# Antibody Fv variants against a bacterial ATP-binding protein

The Fv covers a helix of its target, a bacterial ATP-binding protein, together with the loop that follows it and a neighbouring strand. Structures and outcomes alike are computed here, and none has been measured in an assay.

Target: MSVEVKIGIDNNPRELAVNATAAIDDVQAKVAAALDGTDAVLELVDEKGSQVLVPSSKIAYVEIGSAETRRVGFGA

Starting design: VH: QVQLVQSGAEVKKPGASVKVSCKAFGYTFTSHAIHWVRQAPGQGLEWVGWINPDDGRTNYAQKFQGRVTMTRDTSISTAYMELSRLRSDDTAVYYCARPLKGYGALDIWGQGTMVTVSS VL: DIQMTQSPSSVSASVGDRVTIACRASESVSTLRNWYQQRPGKAPQLLIYAASKLHSGVPSRFSGSGSGTDFTLTINSLQPEDFATYYCQQALSRSATFGGGTKLEIK

Predicted structure:
């Protein structure tokens, strides 16, 4: 199961996008701790097993997607 | 009892500075960030920033960049917020608060410190 | 920063009524939405965190629901102590952003 996470970075017009392999509750807790000042680094593991590390001081915002919101059956 | 206790009310003139204190009781002071939130009379809540008491990291709302300084003294479990170049629209109750880990929710609030800026 | 739109700005209700307050945020699909109660002259108090979880000591007549951009707070069977101002808050940006508040007044 993956959770789409989009991270707005200071001084970067592009969002960093990560498909994280953790459960959505775990992703939400990591994001909250980074943004509320508790954790110095936001750490996510993507679908390929790669570790993504973002300094909390550089994060402007985070958008967390739900696996349930992925499109199904888009007509081709 | 987990609680945050703030310094008393302040009356200041425009252009002055104010320093509000927030003392933590009943938990390990360095285990949580301290957030500052203000509320002008009859208005809503406005986030000012946070400090992490363990390492001194801070994050300020853009509106307050250059005017706010947050510090702490871990030996007395106390956080401070200093606001400089005060204007009349800085008149507000200033709250400190502690987040509930993992949720970004502010679960413990100080009693508030009224800061009045009058010409 | 992400904007929070809270509605209604005020509501008049009677003891025993059911009241629903709405909060709308960015297009993020998340339950990192929190609700606070502020009684006159008092500091805010956490009611609901993670969209639907009741904070310790909060009566079961309070409930939260919703996800993504739309969240609601519901008070079932309103009590005299519930007349207060209510704020939603999002935890998805560096700036903890609050809604404009909803003042709940006795009719």
């Amino acid at each position: 199961m993956s959770v789409e996470v989009k991270i707005g970075i200071d001084n970067n017009p592009r969002e960093l996008a990560v498909n994280a392999t953790a459960a959505i509750d775990d992703v939400q807790a990591k994001v909250a701790a980074a943004l509320d000042g508790t954790d110095a680094v936001l750490e996510l593991v993507d679908e390929k097993g790669s570790q993504v590390l973002v300094p909390s001081s550089k994060i402007a915002y985070v958008e967390i997607g739900s696996a349930e919101t992925r499109r199904v059956g888009f007509g081709a | 009892q987990v609680q945050l206790v703030q310094s008393g009310a302040e009356v200041k003139k425009p252009g002055a500075s104010v320093k509000v204190s927030c003392k933590a009781f009943g938990y390990t002071f360095t285990s949580h960030a301290i957030h500052w939130v203000r509320q002008a009379p009859g208005q809503g809540l406005e986030w000012v920033g946070w400090i992490n008491p363990d390492d001194g990291r801070t994050n300020y709302a853009q509106k307050f960049q250059g005017r706010v300084t947050m510090t702490r003294d871990t030996s007395i479990s106390t956080a401070y917020m200093e606001l400089s170049r005060l204007r009349s629209d800085d008149t507000a109750v200033y709250y400190c608060a502690r987040p509930l880990k993992g949720y970004g929710a502010l679960d413990i609030w100080g009693q508030g410190t009224m800061v009045t800026v009058s010409s | 920063d992400i904007q929070m739109t809270q509605s209604p700005s005020s509501v008049s209700a009677s003891v025993g009524d059911r009241v629903t307050i709405a909060c709308r945020a960015s297009e993020s699909v998340s339950t990192l939405r929190n609700w606070y109660q502020q009684r006159p002259g008092k500091a805010p108090q956490l009611l609901i965190y993670a969209a639907s979880k009741l904070h310790s000591g909060v009566p079961s007549r309070f409930s939260g629901s919703g996800s993504g951009t739309d969240f609601t707070l519901t008070i079932n069977s309103l009590q005299p102590e519930d007349f207060a101002t209510y704020y939603c808050q999002q935890a998805l940006s560096r700036s903890a952003t609050f809604g404009g508040g909803t003042k709940l007044e006795i009719k």

Numbering is sequential along each chain, and binder residues are marked VH or VL. At the start, VH gathers around target Leu35 to Ala40, where the helix turns into the loop. VL lies against the helix at target Gln28 and Ala32 and along the strand from target Ala60 to Ile64.

## Step 1: VH N52V, VL L32T

With VH N52V and VL L32T, predicted affinity is far lower, so the start remains the running best. VH Asn52 in CDR-H2 hydrogen-bonds to the backbone of target Gly37, which a valine side chain cannot do. VL Leu32 in CDR-L1 rests against target Gln28 and Ala32, and threonine is shorter and more polar. The variant cannot be placed reliably, and either loss could be responsible.

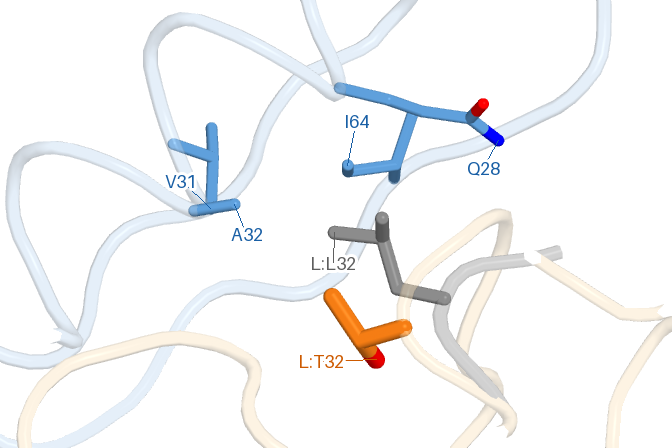
VL L32T laid onto the earlier pose, with the old side chain gray, the new one orange, and target Gln28, Val31, Ala32 and Ile64 blue. Here and below, any dashes link polar atoms that lie close in one sampled model; the text goes by what most predictions agree on, which may be fewer bonds.

## Step 2: VH P99V, VL S30V

VH P99V with VL S30V improves the modelled interface and becomes the running best. In CDR-H3, VH Val99 sits against target Asp36 as the proline did. In CDR-L1, VL Ser30 touches only target Ile64, whereas valine also reaches Ile24 and Gln28, plausibly a better match for two nonpolar isoleucines.

The pose shifts as well. The VH Gly104 backbone gains a hydrogen bond to target Asp36, and VL Leu92 meets target Ala32, while VL contacts with target Tyr61, Val62 and Gly65 drop away. Neither mutation can be credited alone.

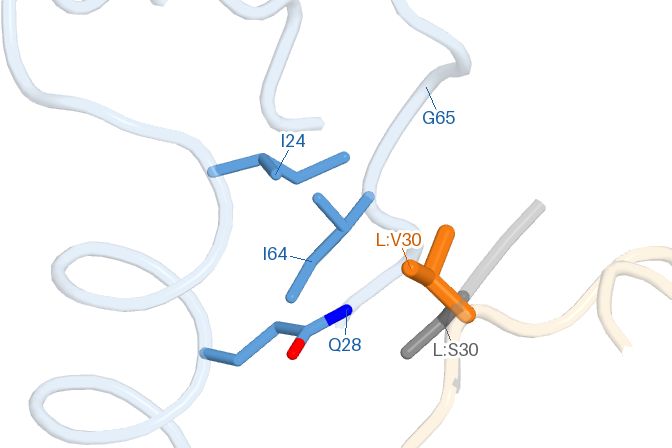
VL S30V beside target Ile24, Gln28, Ile64 and Gly65.

## Step 3: VH R57V, VH Y103A

VH R57V plus VH Y103A scores far below the running best and is set aside. VH Arg57 in CDR-H2 hydrogen-bonds to the target Gly37 backbone and leans on target Ala40; valine lacks both its reach and its donor groups. VH Tyr103 only grazes target Ala32 and Asp36, though it might support CDR-H3. No dependable pose emerges to show which change matters.

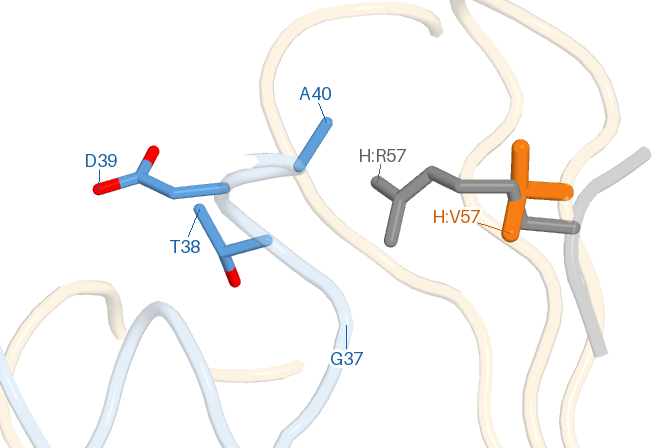
VH R57V with the target loop from Gly37 to Ala40.

## Step 4: VH G104L, VL R94P

The pair VH G104L and VL R94P is predicted to be strongly deleterious and is dropped. VH Gly104 brings its backbone up to target Asp36, where a leucine may not fit. VL Arg94 in CDR-L3 forms a salt bridge with target Asp10, and proline removes the charge while constraining the loop. Both explanations are inferences, since the variant's placement is uncertain.

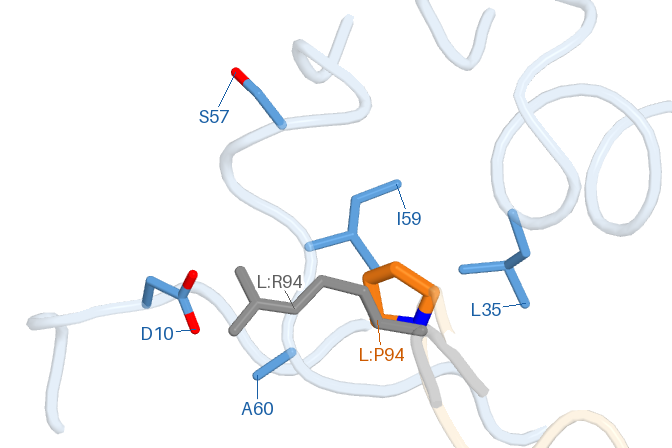
VL R94P near target Asp10, Leu35, Ser57, Ile59 and Ala60.

## Step 5: VH V99G, VL V30S

After VH V99G and VL V30S, computed binding goes down sharply, and both valines stay. Glycine removes the side chain that meets target Asp36, and serine shrinks the one lying among target Ile24, Gln28 and Ile64. The complex is no longer well defined. Because the starting design accommodates VL Ser30, VH Gly99 is the likelier cause, perhaps by loosening CDR-H3.

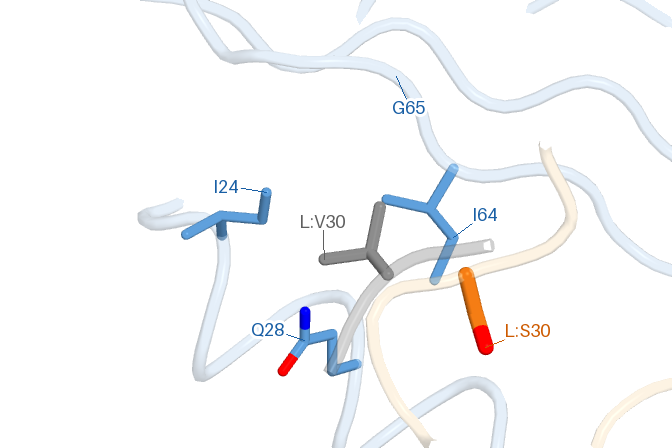
VL V30S with target Ile24, Gln28, Ile64 and Gly65.

## Step 6: VH H35K, VH G104W

With VH H35K and VH G104W, the modelled interface deteriorates severely, and neither is kept. Both original residues hydrogen-bond to target Asp36: VH His35 in CDR-H1 engages its backbone, and VH Gly104 uses its own main chain. A flexible lysine and a bulky tryptophan could disrupt this close fit, although no trustworthy pose is available to confirm it.

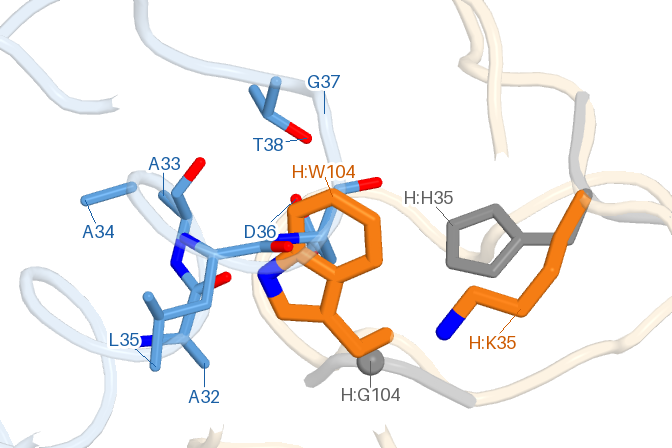
VH G104W and VH H35K laid onto the earlier pose, beside target Ala32 through Thr38.

## Step 7: VH R57G, VL L92V

VH R57G and VL L92V give a much lower predicted affinity, leaving the running best unchanged. VH Arg57 contacts target Gly37 and Ala40, and VL Leu92 in CDR-L3 covers target Val31 and Ala32. In the variant the pose shifts, and neither replacement keeps a consistent contact. Side-chain length seems useful at these sites, but their separate contributions are unknown.

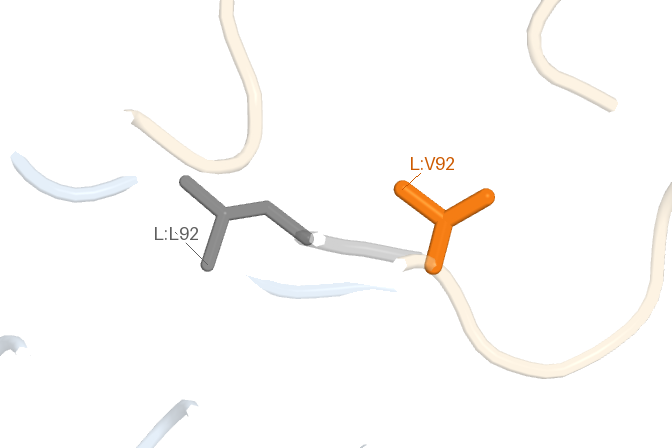
VL L92V with the old binder laid onto the new pose and no target residue close enough to draw.

## Step 8: VL V30Q, VL H55Q

On introducing VL V30Q and VL H55Q, computed binding goes up, and both join the running best. VL Gln30 gives up target Ile24 but still lies against target Gln28 and Ile64, adding hydrogen bonds to Gln28 and the Ile64 backbone. Its amide appears to suit the polar groups bordering this patch. Elsewhere, VL Leu92 loses touch with target Ala32. VL position 55 in CDR-L2 has no persistent target contact before or after, but an indirect contribution remains possible.

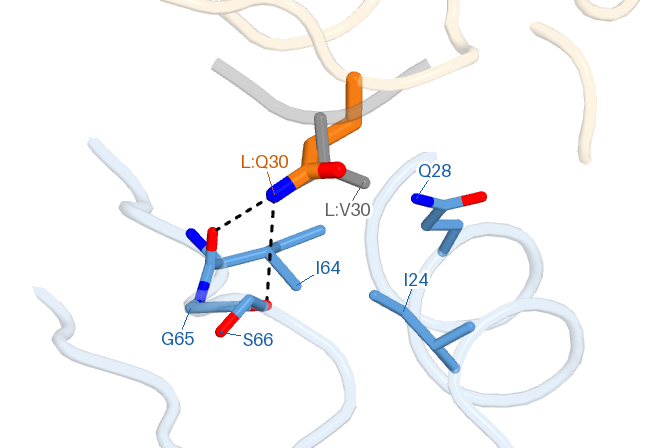
VL V30Q among target Ile24, Gln28, Ile64, Gly65 and Ser66.

## Step 9: VH R57N, VL L92E

VH R57N combined with VL L92E scores far below the running best and is discarded. Asparagine can donate a hydrogen bond, but may be too short to reach target Gly37 as VH Arg57 does. VL Leu92 now rests on target Ile64, a nonpolar neighbour probably ill suited to a charged glutamate. The prediction settles on no clear arrangement for this variant.

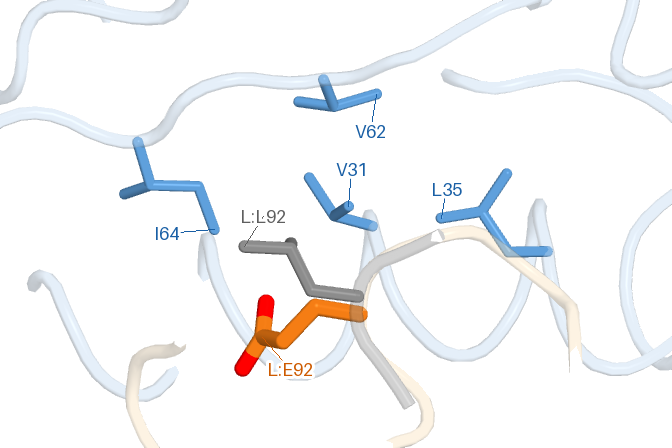
VL L92E laid onto the earlier pose, near target Val31, Leu35, Val62 and Ile64.

## Step 10: VH H35K, VH Y103Q

Together, VH H35K and VH Y103Q are predicted to be highly deleterious and are not carried forward. VH Lys35 still touches target Asp36 but loses the histidine's hydrogen bond to its backbone, and forms no salt bridge in return. VH Gln103 brushes target Ala32 and Asp36 much as tyrosine does. New VL contacts with target Tyr61, Val62 and Glu63 do not compensate. The lost hydrogen bond is a plausible cause, consistent with step 6, though H35K is not isolated in either step.

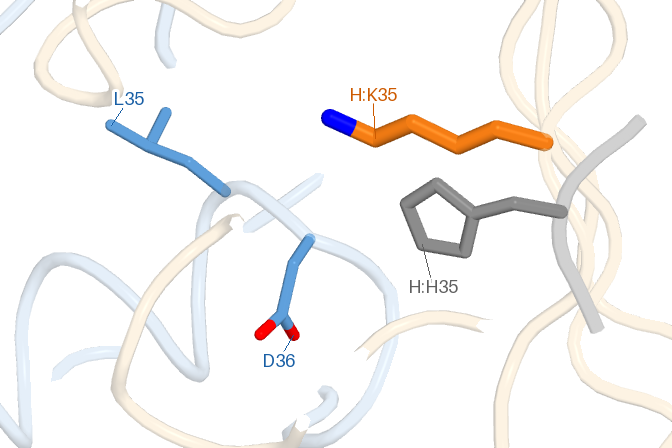
VH H35K next to target Leu35 and Asp36.

## Step 11: VH A33N, VH V99G

For VH A33N with VH V99G, predicted affinity is far lower, so the running best stands. The small VH Ala33 in CDR-H1 fits against target Gly37, and VH Val99 against target Asp36. The variant has no reliable docking geometry. Asparagine might crowd the loop, but the similar result in step 5 casts suspicion on the shared glycine.

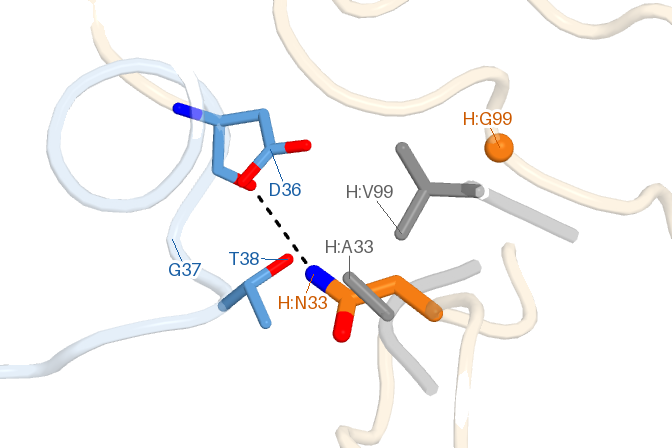
VH A33N and VH V99G with target Asp36, Gly37 and Thr38.

## Step 12: VH A33K, VH W50H

VH A33K and VH W50H send computed binding steeply down and are rejected. VH Trp50 in CDR-H2 spans target Asp36 and Gly37 and hydrogen-bonds to the backbone of target Leu35. Histidine's smaller ring probably cannot do both jobs, while lysine puts a long, charged chain where a methyl group meets target Gly37. The new contacts cannot be read because the pose is uncertain.

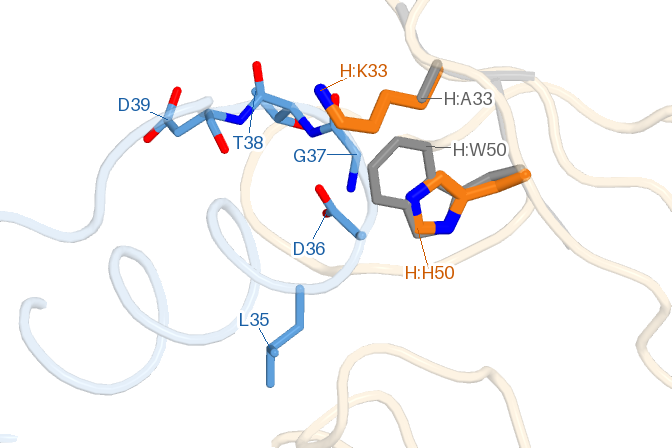
VH A33K and VH W50H laid onto the earlier pose, along target Leu35 through Asp39.

## Step 13: VH H32D, VL Q30V, VL R33L

The combination of VH H32D, VL Q30V and VL R33L is predicted to be beneficial and becomes the running best. VL Val30 trades the glutamine's hydrogen bonds for renewed contact with target Ile24, while still touching target Gln28 and Ile64. The VL Thr31 backbone gains a hydrogen bond to target Gln28, and VL Arg94 settles against target Ala60.

Neither VH position 32 nor VL position 33 touches the target consistently, before or after, so direct contacts cannot explain any part they play. With three simultaneous mutations, this step does not establish that valine outperforms glutamine.

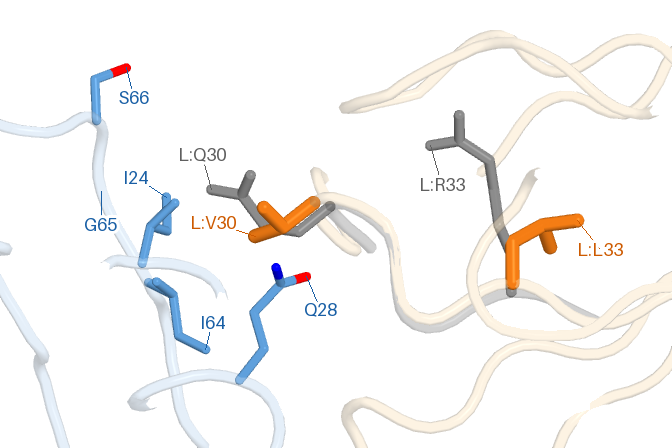
VL Q30V and VL R33L with target Ile24, Gln28, Ile64, Gly65 and Ser66.

## Step 14: VH K101A, VL L32R

Under VH K101A and VL L32R, the modelled interface deteriorates greatly, and the pair is dropped. The Fv adopts a different pose. VH Lys101 in CDR-H3 lies against target Thr38, whereas alanine only skims target Val41, Glu43 and Leu53. VL Arg32 leaves the leucine's site at target Gln28 and Ala32 for target Ala29 and a salt bridge with Asp39. That new charge pair apparently cannot make up for the original fit.

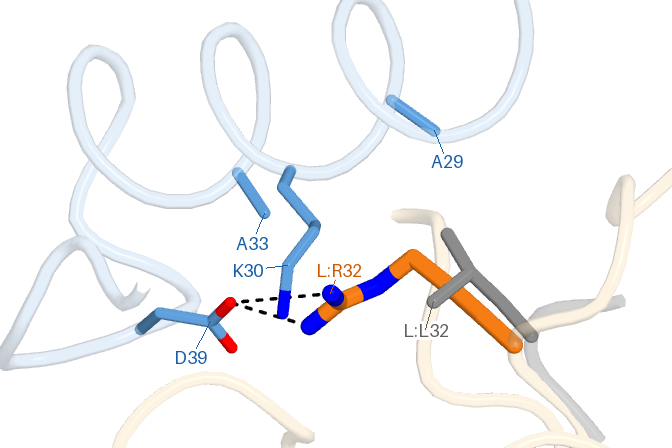
VL L32R with the old binder laid onto the new pose, near target Ala29, Lys30, Ala33 and Asp39.

## Step 15: VH A33N, VH L100G, VL V30S

The variant with VH A33N, VH L100G and VL V30S scores below the running best and is not retained. VH Asn33 keeps contact with target Gly37 and adds a hydrogen bond to the target Asp36 backbone, while VH Gly100 loses the leucine's faint contact with that aspartate. VL Ser30 hydrogen-bonds to target Gln28 and touches Ile64 but misses Ile24.

VH Tyr103 gains contacts with target Asp25 and Ala29, yet the VL Thr31 and Arg94 gains of step 13 disappear, as does the contact between VH Lys101 and target Thr38. Lost packing may outweigh the new hydrogen bonds. The accommodation of VH Asn33 here further implicates VH Gly99 in step 11.

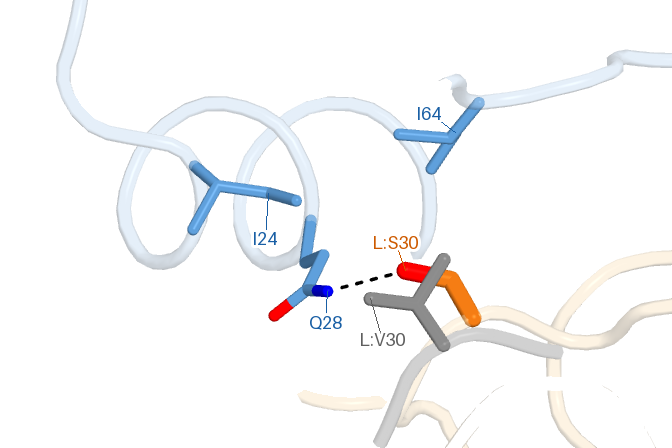
VL V30S beside target Ile24, Gln28 and Ile64.

## Step 16: VH G104K, VL R94S

With VH G104K and VL R94S, predicted affinity is much lower, and the running best is unchanged. Lysine adds bulk where the VH Gly104 backbone approaches target Asp36. Serine cannot reproduce the salt bridge from VL Arg94 to target Asp10, and is probably too short for its contacts with target Ile59 and Ala60. As in step 4, no convincing pose results, and the two effects cannot be separated.

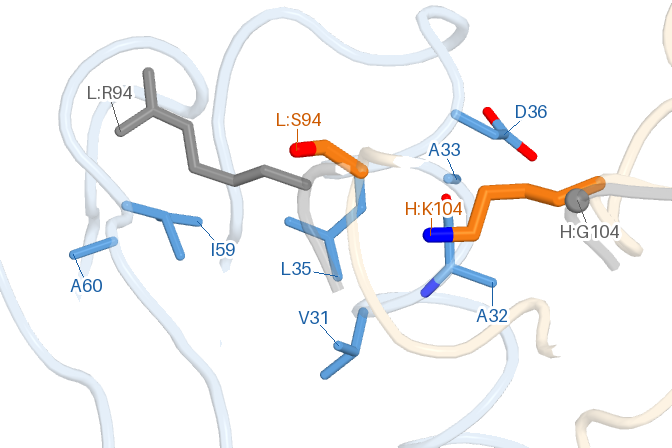
VL R94S and VH G104K laid onto the earlier pose, with target residues including Ala32, Leu35, Asp36, Ile59 and Ala60.

## The overall best

The design from step 13 is the overall best and scores far above the start, with a confidently predicted interface. It carries VH H32D and P99V and VL S30V, R33L and H55Q.

Final design: VH: QVQLVQSGAEVKKPGASVKVSCKAFGYTFTSDAIHWVRQAPGQGLEWVGWINPDDGRTNYAQKFQGRVTMTRDTSISTAYMELSRLRSDDTAVYYCARVLKGYGALDIWGQGTMVTVSS VL: DIQMTQSPSSVSASVGDRVTIACRASESVVTLLNWYQQRPGKAPQLLIYAASKLQSGVPSRFSGSGSGTDFTLTINSLQPEDFATYYCQQALSRSATFGGGTKLEIK

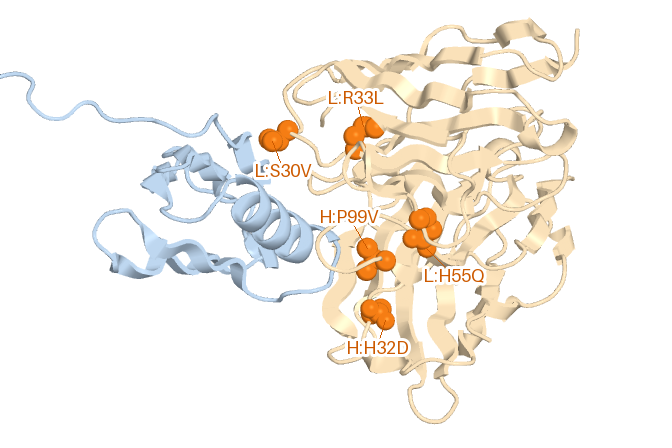
The whole final complex, with the target pale blue, the binder pale orange and side chains that differ from the start as orange spheres.

## What this target wants from a binder

The predictions favor a close hydrogen-bonding fit around target Leu35, Asp36 and Gly37. VH His35, Trp50, Asn52 and Arg57 engage that backbone, while the main chain of VH Gly102 and Gly104 bonds to target Asp36. A small VH Ala33 and a compact, nonpolar VH Val99 complete the fit.

Across the helix and strand, they favor nonpolar packing from VL Leu32 and Leu92, with valine or glutamine at VL position 30. VL Thr31 supplies hydrogen bonds to target Gln28, and VL Arg94 offers a long, positive side chain to target Asp10.

The predictions disfavor variants with bulk at VH 104, glycine at VH 99, lysine at VH 35, shorter residues at VH 57 or VL 94, or charges replacing the two VL leucines. All of these occur alongside other mutations, so each single-position preference remains an inference.